# Side-chain swaps in a nanobody against a DUF4365 protein

The target is a DUF4365 domain-containing protein from Lactobacillales.

Target sequence: MKTKLTKQLESTLYQYCLEQGAYVVEEVAMPADKGIVDTLSYQQLPDGQIEWRCYELKVTKADFHSKAKLSFIGHYNYFVLPQQLYLEVQSEIPDHIGVLIYRAFDQRALELAPQPLRTSGFLTVAKKAQRQDLQVEQTPLISHFITSLFVRSIKPSV

Starting nanobody, numbered sequentially along the chain: QVQLVESGGGSVQAGGSLRLSCAASGQTSSIRIMGWFRQAPGKEREGVAALFRSNGSTYYADSVKGRFTVSLDNAKNTVYLQMNSLKPEDTALYYCAARVRDRDSRGNLIQKAYWGQGTQVTVSA

Computed backbone of the complex, before any changes:
Amino acid sequence: MKTKLTKQLESTLYQYCLEQGAYVVEEVAMPADKGIVDTLSYQQLPDGQIEWRCYELKVTKADFHSKAKLSFIGHYNYFVLPQQLYLEVQSEIPDHIGVLIYRAFDQRALELAPQPLRTSGFLTVAKKAQRQDLQVEQTPLISHFITSLFVRSIKPSV
Amino acid sequence: QVQLVESGGGSVQAGGSLRLSCAASGQTSSIRIMGWFRQAPGKEREGVAALFRSNGSTYYADSVKGRFTVSLDNAKNTVYLQMNSLKPEDTALYYCAARVRDRDSRGNLIQKAYWGQGTQVTVSA
């Protein structure tokens, strides 16, 4: 079962990706048994190239140190962390892996906002990811992505 | 809100061809991806082909590559699936799907999928 904070990070990240013009899916199995990515985005760049980004969400120190397989197969790969967790684990993050930090909106600002805020908080780039080559073949990745993009909204046949 | 209506299904002998159509109506300018899926009795629904409206990129399942072609007529908001060299294994209920970008009542971006009711394709040996 997901915690409230995990759901807040997921929702905020989803908006972050969509506002950049990306297509995005969650909990995607990677080809060649390369694990499950928490959030995978696909974006066509102005020059026609395709950019894949993988995001792994961690909300507690125990979660960050768990034995779960991390699927950093994209061109750019990020941890998405609450700000306090980042302060605790930043020295453990490999140089090529980026970090987005989640900061909740102040409760008073939420109550005083003239319109309902779209998310519970926002993301800022604490560390830019370094580009790497795609770690899986693109054709099967696209196939998995397309299936996930549609199937998640289908009810099973009875 | 988007409505999808499939047509063109039917019965054909192995080696034959069929052309499926899917007409989209409603808020069609929000459609970003159109695709074809199929489901045979007792099997899971599977993706067959997809087309990205932004640049016309197409993707196919391995089982249909070289035999099926997806295309789009933007003026009619209609996607087609040309199905050649049909095999009995292609027998299934074929669904059109559209992935749209929309906003909810709070203004949050969302991705929605819309589905047609399906059209039957039967390929006899």

All structures and binding outcomes here are computed predictions, not measurements.

## Trial 1: N55D + D102M + K112R

In the starting nanobody, CDR2 residue N55 rests against target Q44 and hydrogen-bonds to it, while D102 and K112 in CDR3 make no lasting contact. The variant ranks higher and becomes the running best.

D55 keeps the hydrogen bond, M102 stays clear, and R112 meets target I154. Binder R103 gains a salt bridge to target E19, and binder N108 a hydrogen bond to target S157. Better CDR3 engagement may explain the gain, though no swap is tested alone.

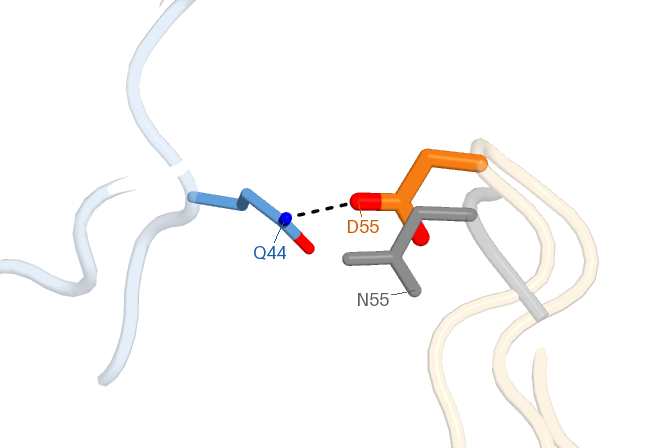
N55D beside target Q44, with the old side chain gray, the new one orange and the target blue. Throughout, dashed lines are the polar contacts of just the one model drawn; a bond that most other predictions lack is treated as absent in the text.

## Trial 2: G35R + F52L + L109M

G35 in CDR1 grazes target F150, and F52 in CDR2 sits against target Y23, Y42 and I146. L109 in CDR3 touches target L18 and E19, its backbone bonding to Q15. This combination ranks far lower and is dropped.

The variant cannot be placed reliably, so its contacts are unknown. Arginine may not fit where glycine stood, or the aromatic ring at 52 may be missed.

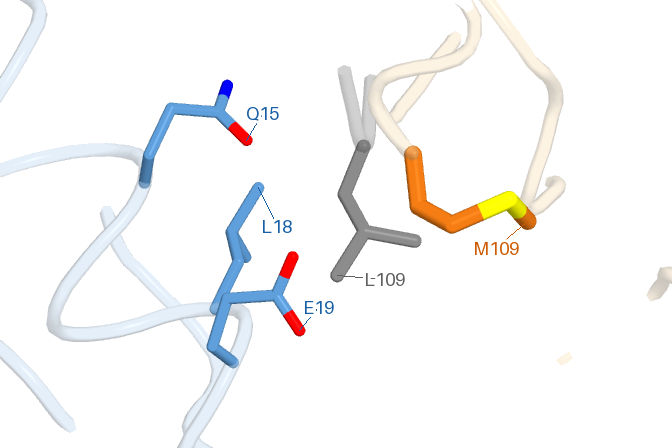
L109M, overlaid on the earlier design's pose, with target Q15, L18 and E19.

## Trial 3: R32L + L109H + I110N

R32 in CDR1 leans on target Y23. In CDR3, L109 contacts target Q15, L18 and E19, and I110 brushes target L18 and I154. The result ranks lower than the running best.

N110 engages target I154 and K155, but L32 only skims Y23 and H109 leaves E19. Binder R103 also loses its salt bridge, N108 its bond to target S157, and Q111 its packing against target L18. These losses probably outweigh the gain at 110.

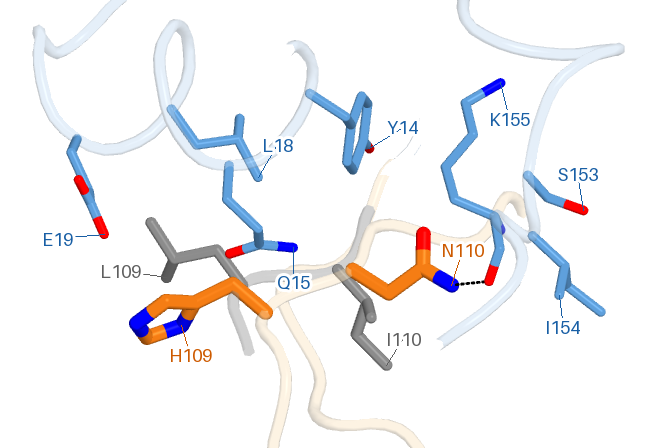
L109H and I110N with target Q15, L18, E19, I154 and K155.

## Trial 4: N108T

N108 in CDR3 lies against target Q15, R118 and S157, hydrogen-bonding to S157 and the R118 backbone. With threonine here, the design ranks lower.

Only the Q15 contact survives. The shorter, branched side chain apparently cannot reach the amide's hydrogen-bond partners.

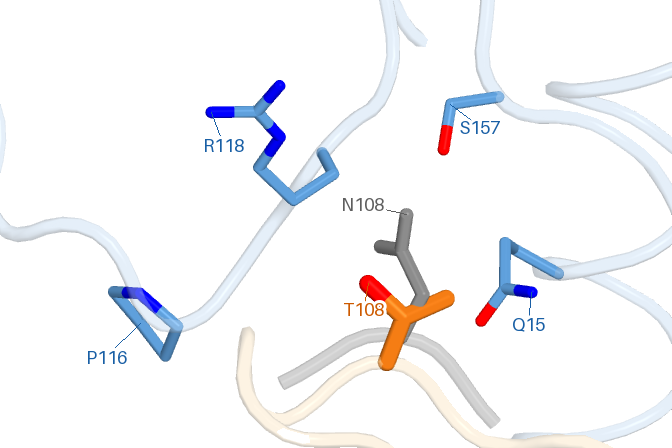
N108T among target Q15, P116, R118 and S157.

## Trial 5: S57I

S57 in CDR2 makes only glancing contact with target Q44. The swap ranks lower, so serine stays.

I57 reaches target I50, and neighboring hydrogen bonds rearrange: binder D55 trades target Q44 for Y42, while binder S54 bonds to target Y23. The added hydrophobic contact may not repay the disturbance to this polar loop.

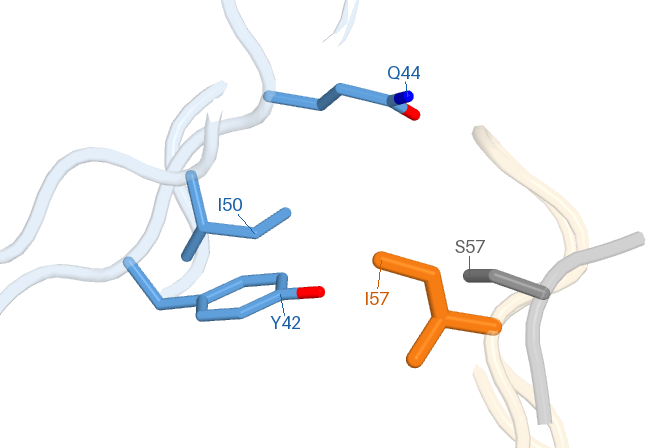
S57I near target Y42, Q44 and I50.

## Trial 6: A97V + Q111M + R112L

Within CDR3, A97 touches target F150 and R112 touches target I154. Q111 rests on target L18 and hydrogen-bonds to Y14 and the V24 backbone. Together, the swaps rank far lower.

The nanobody shifts on the target. V97 still meets F150, but M111 makes only faint contacts and L112 disengages. Methionine cannot reproduce glutamine's hydrogen bonds, a plausible cause, although the other swaps may contribute.

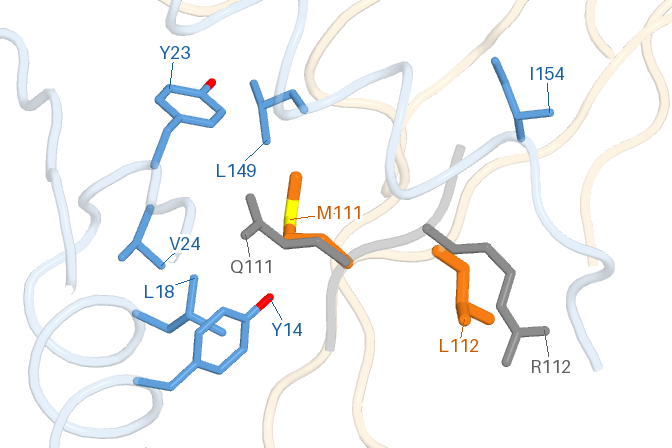
Q111M and R112L with target Y14, L18, Y23, V24 and I154.

## Trial 7: A113G

A113 in CDR3 sits against target F150. Trimming it to glycine leaves the design ranking lower.

G113 has no persistent contact. The cost likely comes from removing a methyl group beside the aromatic ring, perhaps along with a looser backbone.

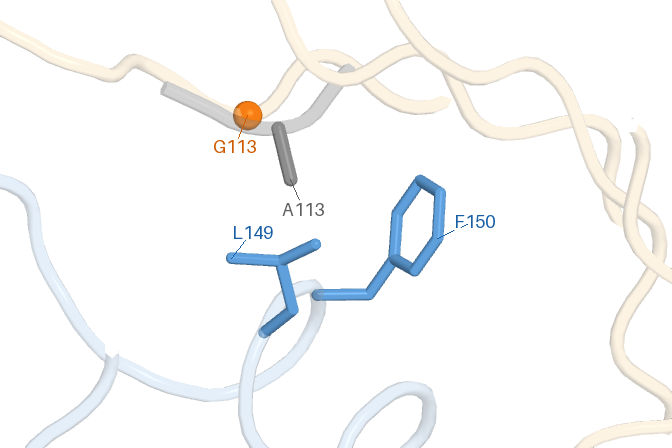
A113G beside target L149 and F150.

## Trial 8: R99L

R99 in CDR3 lies along the target's helical L149 and F150 and hydrogen-bonds to the L149 backbone. The leucine variant ranks far higher and takes over as the running best.

L99 gives up the hydrogen bond but keeps both packing partners and adds target Y23, which binder R101 now also touches. Binder N108 loses its bond to target S157. This largely nonpolar patch probably suits leucine because burying it requires no stripping of water from a charged group.

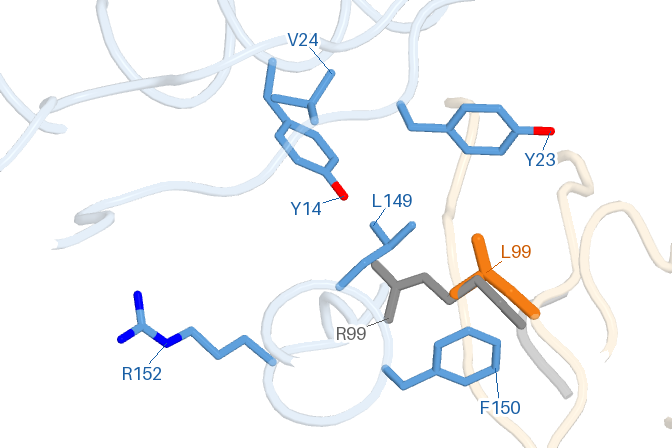
R99L with target Y23, L149, F150 and their neighbors.

## Trial 9: S30T + V100A + R101I

S30 in CDR1 and V100 in CDR3 have no stable partner, while R101 in CDR3 touches target Y23 and hydrogen-bonds to the A22 backbone. The design ranks higher, and all three swaps carry forward.

I101 keeps Y23, and T30 and A100 remain off the target. Binder Q111 now rests against target V24 and bonds to Y14 through its own backbone instead of its side chain. Removing another charge near Y23 may help, but the swaps' effects cannot be separated.

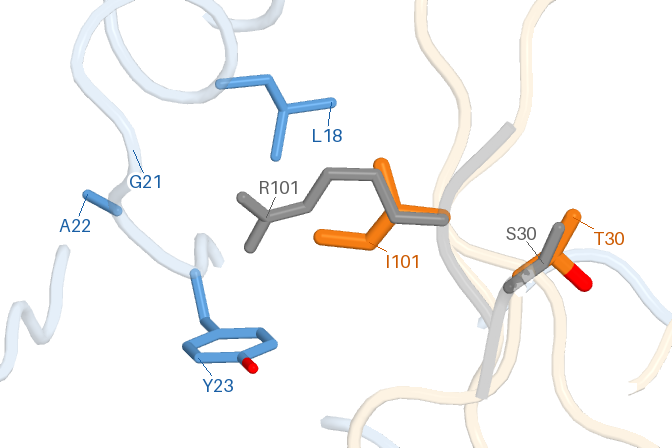
R101I and S30T with target L18, G21, A22 and Y23.

## Trial 10: R32N + I33P + G107K

In CDR1, R32 touches target Y23, and I33 spans target Y23 and F150. The backbone of G107 in CDR3 hydrogen-bonds to target R118. Against the running best, this set ranks lower.

N32 hydrogen-bonds to Y23, P33 and K107 preserve the earlier contacts, and binder R106 loses its bond to the target L117 backbone. The contacts explain little, though proline may strain CDR1, or R118 may repel the lysine.

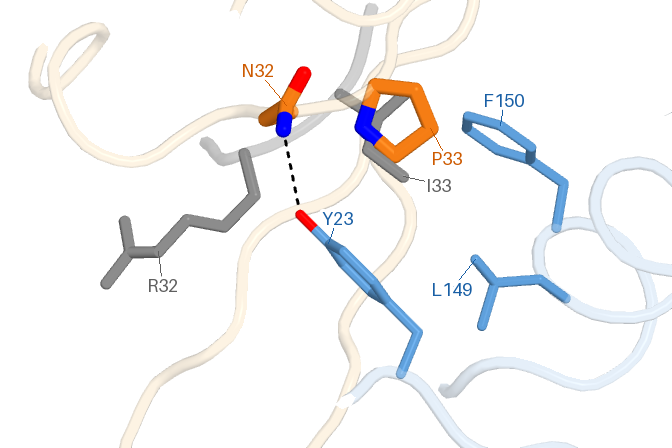
I33P and R32N near target Y23, L149 and F150.

## Trial 11: D55E + A97P + Y114S

D55 in CDR2 by now only brushes target Q44. In CDR3, A97 contacts target F150 and Y114 contacts target P156. The ranking is essentially unchanged, and the swaps are not kept.

E55 settles against Q44 and P97 retains F150, while S114 leaves the target and binder S54 loses its bond to Q44. These changes may cancel, or each may matter little.

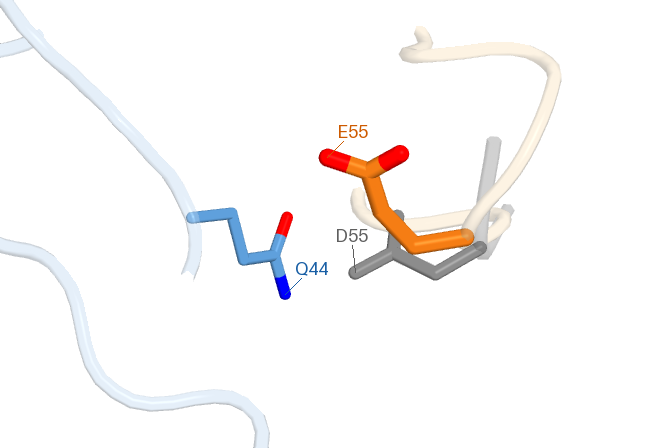
D55E beside target Q44.

## Trial 12: S54L + R106Q + Q111F

S54 in CDR2 hydrogen-bonds to target Q44, and R106 in CDR3 to the target L117 backbone. Binder Q111 touches target L18 and V24, bonding to the V24 backbone through its side chain and to target Y14 and I154 through its main chain. The variant ranks lower.

L54 loses contact and Q106 only grazes target R118. F111 fits among target L18, Y23 and L149 and keeps the I154 bond, but not those to Y14 and V24. Binder I101 also leaves Y23. The new packing seems a poor exchange for the lost hydrogen bonds.

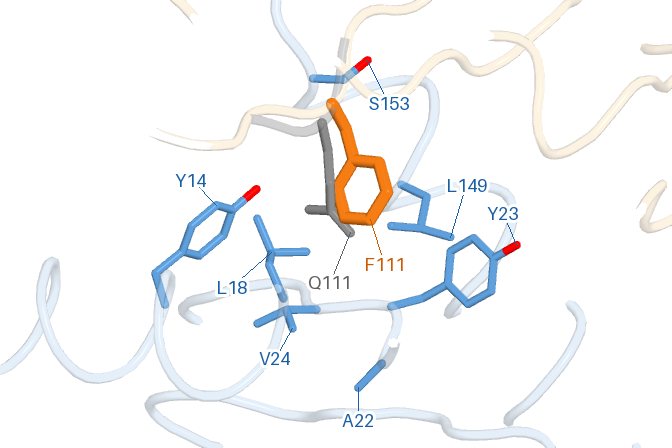
Q111F among target Y14, L18, Y23, V24 and L149.

## Trial 13: G35P + Y59F + Q111R

G35 in CDR1 skims target F150, Y59 in CDR2 covers target I142 and I146, and Q111 links CDR3 to target Y14, L18, V24 and I154. This design ranks far lower than the running best.

P35 meets I146 and F150, but binder I33 loses F150, and binder A50 and F59 lose I146. R111 keeps the V24 and I154 bonds and forms a salt bridge with target E26, while giving up L18 and the Y14 bond. Disturbed packing or a partly buried charge could outweigh the salt bridge.

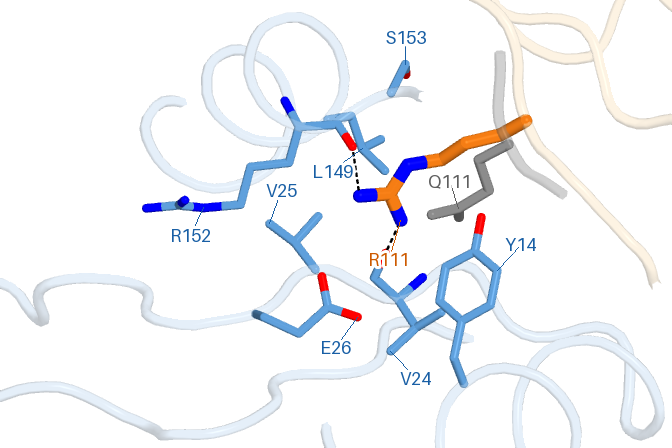
Q111R with target Y14, V24, E26, L149 and S153.

## Trial 14: G107D

G107 in CDR3 holds target R118 through a backbone hydrogen bond. Aspartate ranks about level with glycine, which stays.

D107 keeps that bond and adds a salt bridge to R118. The attraction may be offset by the cost of shedding water or losing glycine's flexibility.

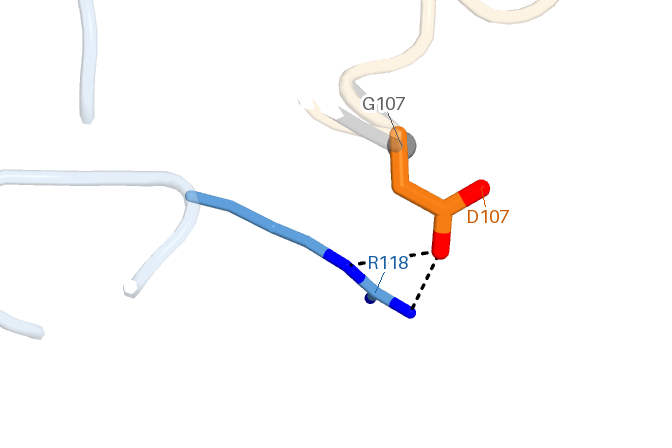
G107D beside target R118.

## Trial 15: A113S

A113 in CDR3 touches target F150 and pairs backbone to backbone with target I154. The ranking hardly moves, and the running best stands.

S113 preserves both interactions and adds a hydrogen bond to the F150 backbone. Since glycine ranks lower here, a small side chain against F150 seems to matter more than the extra bond.

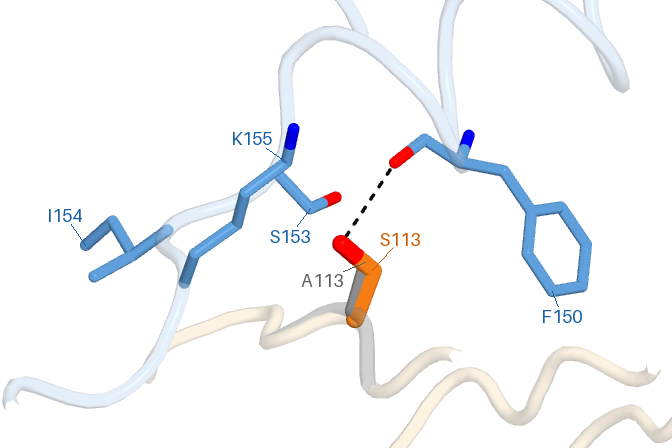
A113S with target F150, S153, I154 and K155.

## Final design: S30T + N55D + R99L + V100A + R101I + D102M + K112R

The overall best combines the swaps of trials 1, 8 and 9. It ranks far higher than the starting nanobody, and its interface is predicted with confidence.

Final sequence: QVQLVESGGGSVQAGGSLRLSCAASGQTSTIRIMGWFRQAPGKEREGVAALFRSDGSTYYADSVKGRFTVSLDNAKNTVYLQMNSLKPEDTALYYCAALAIMRDSRGNLIQRAYWGQGTQVTVSA

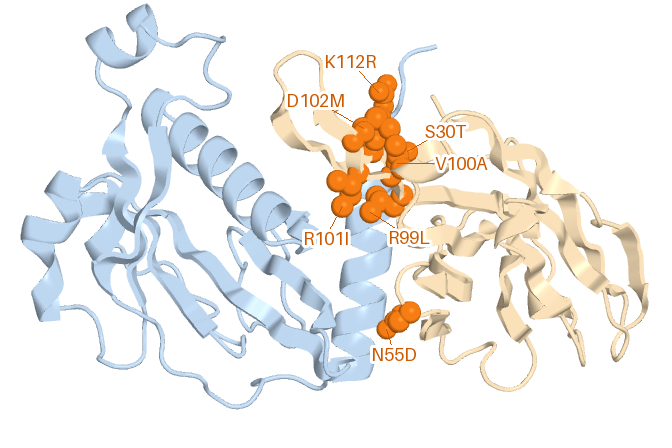
The final complex, with the target pale blue, the binder pale orange and the changed side chains as orange spheres.

## What this target wants from a binder

The predictions favor nonpolar cover over target Y23, I146, L149 and F150. Leucine at binder position 99 has the clearest support, and binder I33, F37, F52, Y59, I101 and W115 share this surface. Position 113 does best with a small side chain, alanine or serine, rather than glycine.

Around that patch, the predictions favor well-placed polar groups. Binder N108 reaches the target R118 backbone, Q111 reaches the target V24 backbone, and small CDR2 residues bond to target Q44. Every variant lacking Q111 or L109 ranks lower, though always with other swaps present.

The modelled results argue against arginine at binder position 99, threonine at 108, isoleucine at 57 and, less certainly, replacing G35. An extra salt bridge or hydrogen bond, as at 107 or 113, does not by itself ensure better predicted binding.